# Substitutions in a nanobody directed at an AlpA family regulator

The target was an AlpA family phage regulatory protein from Acetobacter. The site comprised one face of a helix near its C-terminus and a loop from the middle of the chain.

Target sequence: MSTEPNEKFLTRKEVLETVKVGTSTLYRWMEQNRFPRPLKFTAGCVRWKESAVKNWLSAQEEMRAVA

Starting nanobody (VHH): QVQLVESGGGLVQAGGSLRLSCAVSGRTITFPAMGWFRQAPGKEREFVAGINWESGSTYVADSAKGRFTISRDNAKNSVYLQMDSLKPEDTALYYCAANLVADDDLIGSESFYRYWGQGTQVTVSS

Here is the predicted structure of the unmutated complex.
């Protein structure tokens, strides 16, 4: 977790550009536990793990299997 | 869309054992939070066991403590519920649940989980 090597961290702007939504939607998703929450250093300094955002994106794009 | 598929349910005598499996439909998706819930007829769905992949912590409801064990395989694509010393009151539809975020404080909360399987029936006869 705190010792993951080579993890990249994204700013809020980078996340919003990646998922193509506005700030209010991103924060609503986090409140609903639908989107990864950031790491918080101090007030106003938040960063998202790139691996978590990519995993979320993959879940949105996953092909649906019909049995 | 991601699917969770439960298996391993069935009919078993009291005192017996079953092992439930939950497989994730999808190529590269990992769920840092996964859990098992159950719903008996006429009752609300309740937490049974959960695992936080990021912390490595496991959680078991008091009603199942000492009898049920949750685990994952080495590939981290399946979660299991080992159920021993089964009782008739364990009879229920068992659901696998998952979320793309993990939070130890919320692992036992039904509303925390965003992905759900269709359930597998467990029936324990006396």
């Amino acid at each position: 977790m705190s010792t993951e090597p080579n993890e990249k961290f994204l700013t809020r702007k980078e996340v919003l550009e990646t998922v193509k939504v506005g700030t209010s939607t991103l924060y609503r998703w986090m409140e609903q536990n639908r989107f990864p929450r950031p790491l918080k250093f101090t007030a106003g300094c938040v960063r998202w793990k790139e691996s978590a955002v990519k995993n979320w994106l993959s879940a949105q794009e996953e092909m649906r299997a019909v049995a | 869309q991601v699917q969770l598929v439960e298996s391993g349910g069935g009919l078993v005598q009291a005192g017996g054992s079953l092992r439930l499996s939950c497989a994730v439909s999808g190529r590269t998706i990992t769920f840092p939070a996964m859990g098992w819930f159950r719903q008996a007829p006429g009752k609300e769905r309740e937490f049974v066991a959960g695992i936080n992949w990021e912390s490595g912590s496991t959680y078991v409801a008091d009603s199942a403590k000492g009898r049920f064990t949750i685990s994952r395989d080495n590939a981290k694509n399946s979660v299991y519920l080992q159920m021993d010393s089964l009782k008739p009151e364990d009879t229920a539809l068992y659901y696998c649940a998952a979320n793309l975020v993990a939070d130890d404080d919320l692992i036992g909360s039904e509303s925390f989980y965003r992905y759900w399987g269709q359930g597998t029936q467990v029936t324990v006869s006396s």

Numbering is sequential along each chain and follows no antibody scheme. All structures and binding effects described here were predicted by computation, not measured.

In the starting model, the binder's CDR1 lay along target helix residues N55, S58, A59 and E62, while CDR3 reached both the helix and the target loop at N33 to P36. Each mutant was made from, and compared with, the best design so far, called the template. All substitutions were in the binder.

## The helix face and its surroundings

I29Q/V101M ranked worse than the template. Binder I29 had rested against target S58, A59 and E62, and binder V101 against target N33, F35 and P36. The mutant could not be placed reliably on the target. Trading branched side chains for more flexible ones may have loosened either patch.

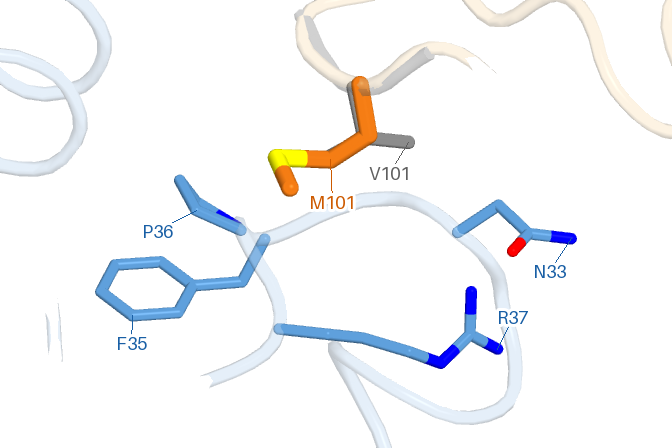
V101M overlaid on the template's pose near target N33, F35 and P36, with the old side chain gray, the new one orange and target residues blue. Each close-up shows one of several predicted models, with close polar atoms joined by dashes; the discussion ignores those that don't recur across predictions.

I29T/T30E/L106Q was predicted to bind more weakly, and its pose was uncertain. Binder T30 had hydrogen-bonded to target N55 through both backbone and side chain, whereas binder L106 only grazed target N33. Threonine at binder position 29 offered the helix less nonpolar surface, and glutamate may have fitted poorly beside it.

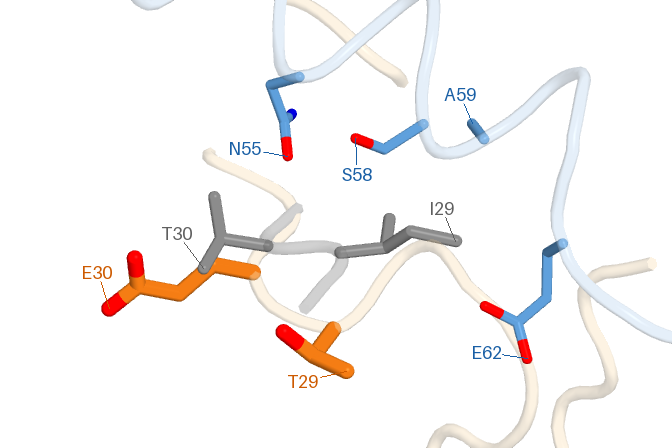
I29T/T30E overlaid on the template's pose, with target N55, S58, A59 and E62.

Predicted binding was reduced for R27N/E54I/S55W. Binder R27 and E54 had made only glancing contact with target E62 and M1, respectively, and binder S55 had no stable partner. No dependable pose emerged, and these marginal contacts did not explain the loss.

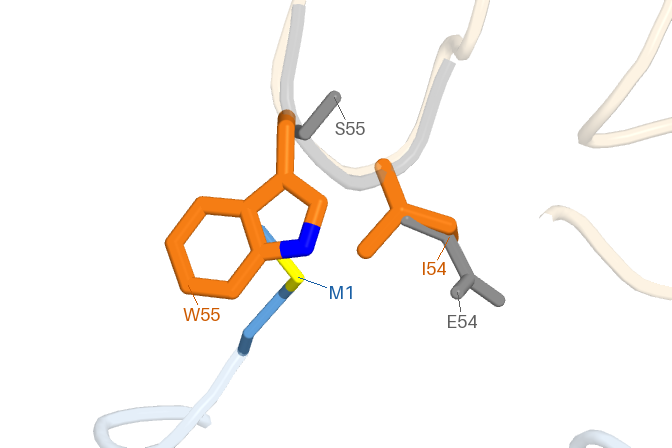
E54I/S55W overlaid on the template's pose, with target M1.

G26P/I29V scored below the template and had no well-defined placement. Binder G26 had been at the edge of target E62, and proline there may have restricted the CDR1 backbone. Valine also removed a carbon from the side chain covering target S58, A59 and E62.

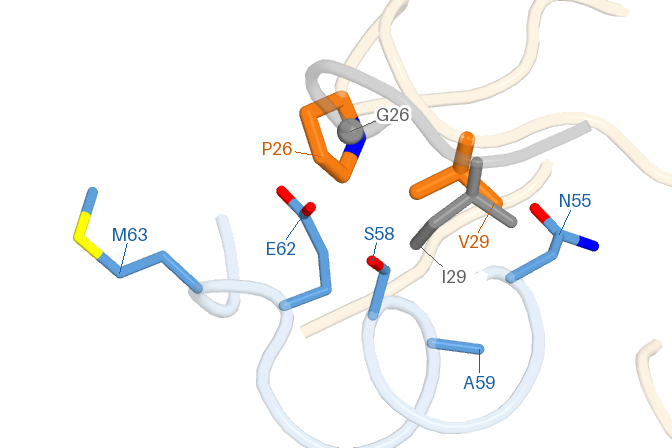
G26P/I29V overlaid on the template's pose, with target S58, A59 and E62.

N99R/L100F ranked worse. Binder N99 had formed a hydrogen bond with the backbone of target N33, and binder L100 had nestled against target W56 and A59. The larger replacements may have crowded this region, although the mutant's pose was too uncertain to show it.

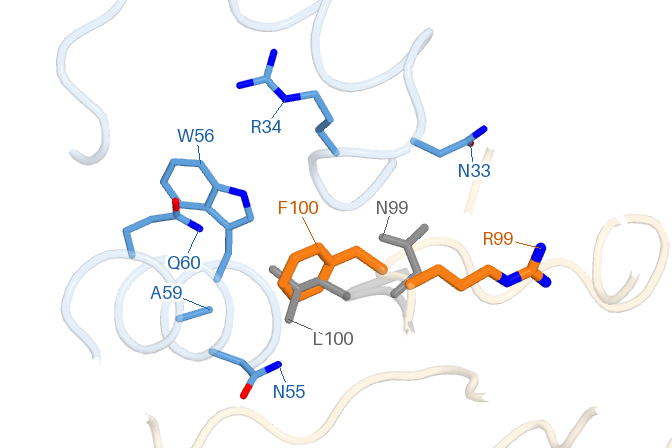
N99R/L100F overlaid on the template's pose, with target N33, W56 and A59.

R27F/T30V was predicted to bind more weakly, with no reliable model of the complex. Valine kept the shape of binder T30 but lacked the hydroxyl that had bonded to target N55. Phenylalanine removed a positive charge near target E62. Either polar group could have mattered.

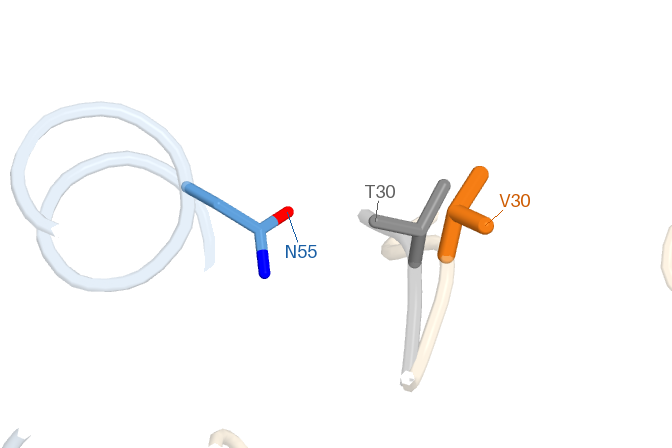
T30V overlaid on the template's pose, with target N55.

T28G/I29Y ranked far better and became the template. Binder Y29 covered target S58, A59 and E62, as isoleucine had. Binder T28 had only brushed target N55 and S58, whereas the glycine's backbone hydrogen-bonded to target E62. Binder framework residue V2 shifted from target E62 to M63. The broad ring may have seated CDR1 better on the helix, but its effect was not separated from that of glycine.

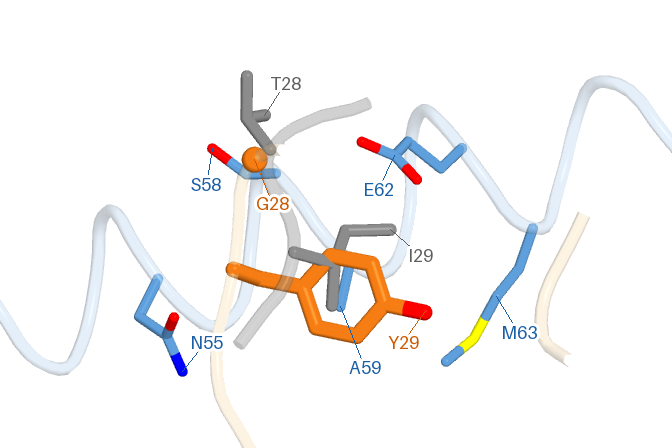
T28G/I29Y with target N55, S58, A59, E62 and M63.

## CDR1 and CDR3 across the helix and loop

T30L/R114I scored far below the template and could not be positioned with confidence. Binder T30 had by now bonded to target N55 through its backbone alone, and binder R114 had lain against target R34 despite their shared positive charge. Any relief of that repulsion was apparently outweighed, perhaps by a poor fit of leucine or of the β-branched isoleucine.

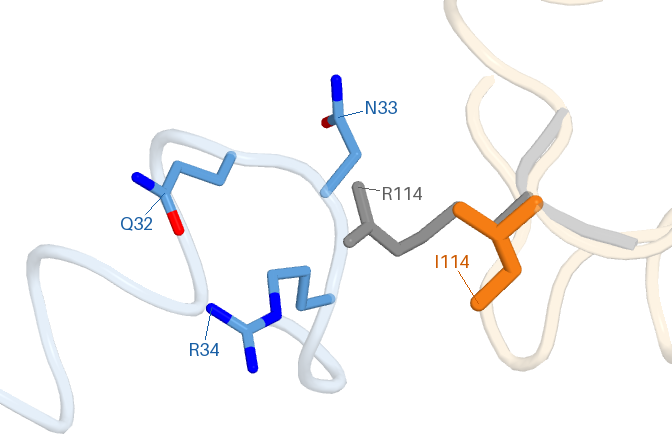
R114I overlaid on the template's pose, with target Q32, N33 and R34.

With P32N/N99T, predicted binding was greatly reduced and the pose was unresolved. Binder P32 had scarcely reached target N55, while binder N99 had bonded to the backbone of target N33. Threonine may have been too short to keep that bond, or losing proline may have altered CDR1.

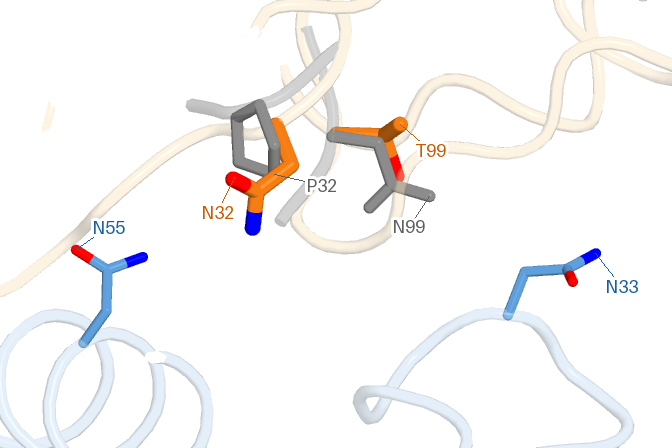
P32N/N99T overlaid on the template's pose, with target N33 and N55.

G26S/G28L/L106A ranked worse. Binder S26 gained a hydrogen bond to target E62, but binder L28 merely leaned on that residue, without the backbone bond that glycine had made. Binder V2 left target M63, and binder A106 lost leucine's slight contact with target N33. The new bond seemingly did not repay these losses.

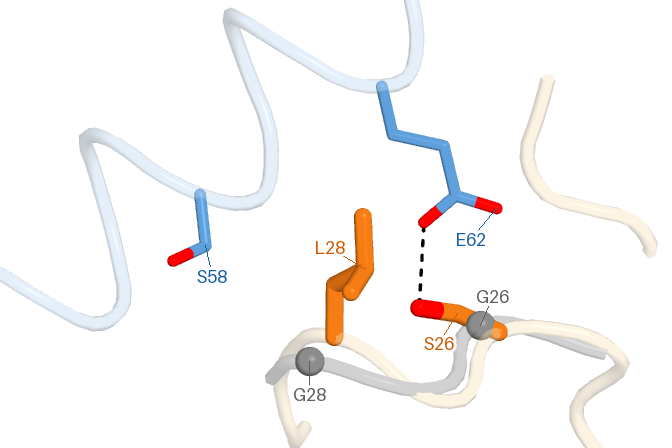
G26S/G28L with target S58 and E62.

Y29I/T30I/M34R was predicted to bind more weakly. Binder I29 met the same helix residues as tyrosine, binder I30 kept the backbone bond to target N55, and binder position 34 still had no steady target contact. However, binder G28 lost its bond to target E62, and binder V2 moved back from target M63 to E62. This reversal suggested that tyrosine had supported the template's arrangement.

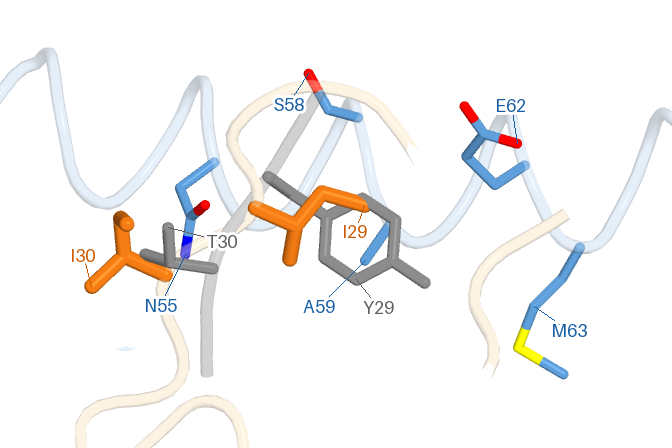
Y29I/T30I with target N55, S58, A59, E62 and M63.

G26E/L100V/F112L ranked far worse and yielded no trustworthy pose. Smaller side chains may have weakened the packing of binder L100 on target W56 and A59, and of binder F112 on target N33. The new glutamate could also have been repelled by nearby target E62.

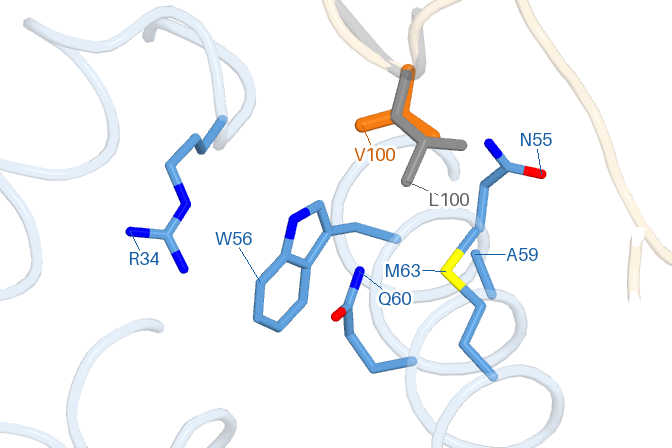
L100V overlaid on the template's pose, with target N55, W56, A59 and Q60.

## The target loop and its arginines

Predicted binding was improved by G28T/V101F/D103E, which became the template. The restored binder T28 bonded to target E62 through both backbone and side chain, so glycine was not required for the backbone bond. Binder F101 set a ring against target N33, F35 and P36 in place of valine. Binder E103 just reached target R37, where aspartate had made no steady contact.

Elsewhere, the backbones of binder L100 and S111 gained hydrogen bonds to target N55 and N33, respectively, and binder R114 came against target N33. CDR3 thus appeared to sit more closely, though no single substitution could be credited.

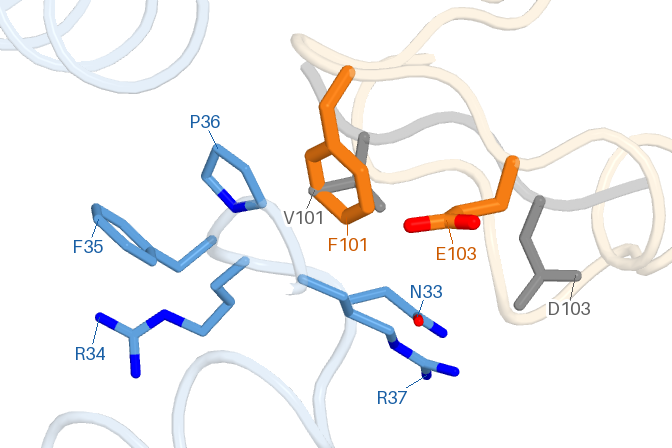
V101F/D103E with target N33, F35, P36 and R37.

R27L/F101Y/S111P scored far below the template, leaving the complex ill defined. The backbones of binder R27 and S111 had bonded to target E62 and N33, respectively. Proline, which is rigid and lacks an amide hydrogen, may have disrupted the latter bond. Tyrosine's added hydroxyl or the loss of arginine could also have been costly.

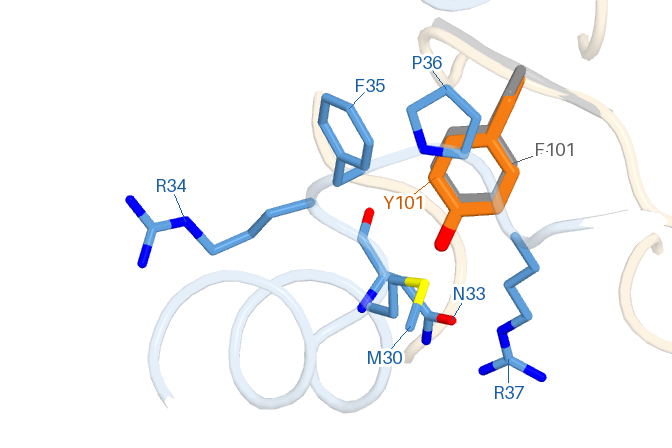
F101Y overlaid on the template's pose, with target M30, N33, F35 and P36.

P32Y/R114L was predicted to bind more tightly and was carried forward as the template. Binder Y32 rested on target N55, which proline had hardly touched. Binder L114 gave up arginine's contact with target N33 but stayed against target R34, now without a like charge. Both changes were plausible contributors. The earlier loss with isoleucine at this position might have reflected its different branching or the accompanying T30L.

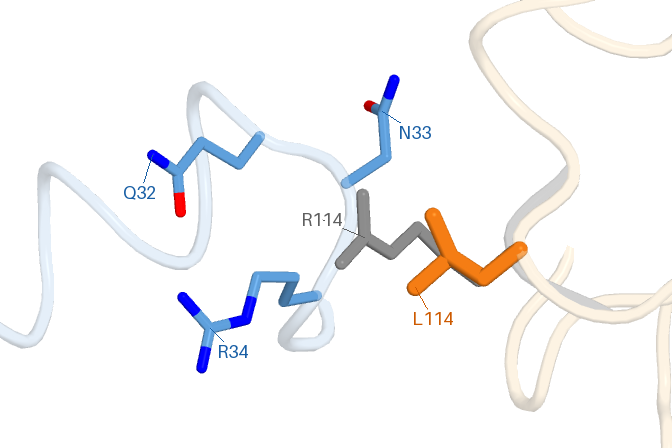
R114L with target Q32, N33 and R34.

S55G/L106E ranked far worse, and its placement was unreliable. Binder S55 had lacked a stable contact, and binder L106 had only skimmed target N33 and R37, so the contacts did not account for so large a loss. Leucine may instead have helped to hold CDR3 in shape.

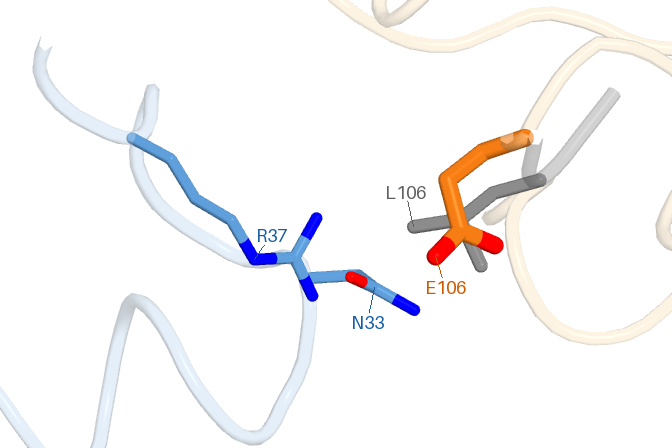
L106E with target N33 and R37.

For L106E/S111K, predicted binding was sharply reduced, with no credible pose. The backbone of binder S111 had bonded to target N33, and lysine added bulk and positive charge near a loop already carrying two arginines. The recurrence of L106E cast suspicion on glutamate there, despite the nearby target R37, although it was never tested alone.

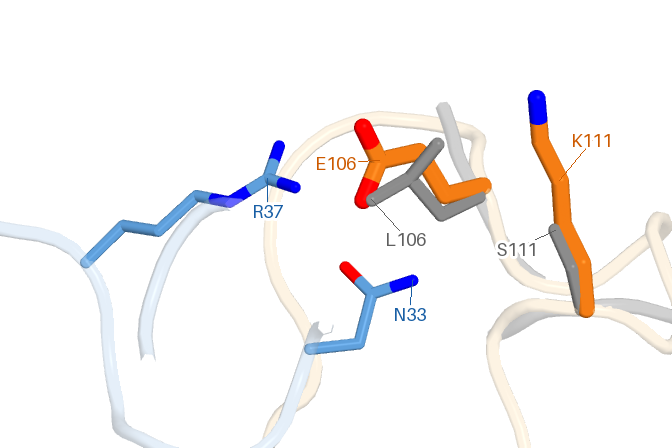
L106E/S111K overlaid on the template's pose, with target N33 and R37.

## The interface as a whole

The best design was the P32Y/R114L mutant. It differed from the starting nanobody by I29Y/P32Y/V101F/D103E/R114L, ranked far better than it, and had a confidently predicted interface.

Final sequence: QVQLVESGGGLVQAGGSLRLSCAVSGRTYTFYAMGWFRQAPGKEREFVAGINWESGSTYVADSAKGRFTISRDNAKNSVYLQMDSLKPEDTALYYCAANLFAEDDLIGSESFYLYWGQGTQVTVSS

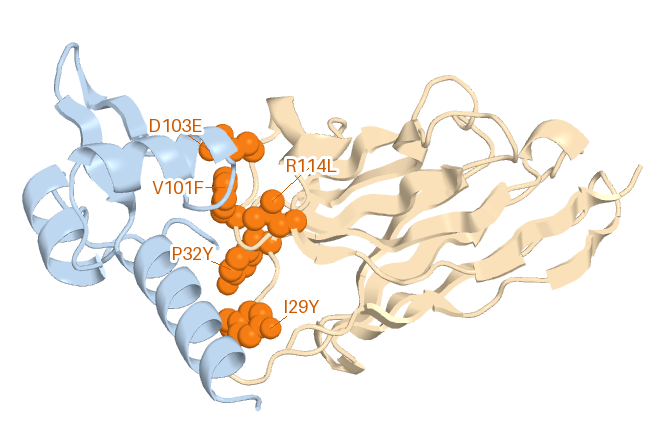
The whole final complex, with the target pale blue, the binder pale orange and side chains that differ from the start as orange spheres.

In this model, binder V2, Y29 and Y115 gathered around target M63, and binder Q1 met target V66. Binder E103 lay against target R37, and binder E54 formed a salt bridge with target K49.

Because substitutions always came in groups, preferences at individual positions remained inferences. Along the target helix, the predictions favored tyrosine at binder position 29, over target S58, A59, E62 and M63, and at binder position 32, beside target N55. They also favored retaining binder T28 and T30, hydrogen-bonded to target E62 and N55, and a medium-sized nonpolar side chain, binder L100, against target W56 and A59.

At the target loop, the predictions favored phenylalanine at binder position 101, uncharged leucine at 114 and glutamate at 103, with binder N99, S111 and F112 kept around target N33. They disfavored mutants with small or flexible polar residues at binder position 29, replacements of binder T30, N99 or L100, proline or lysine at 111, or loss of binder L106, particularly to glutamate.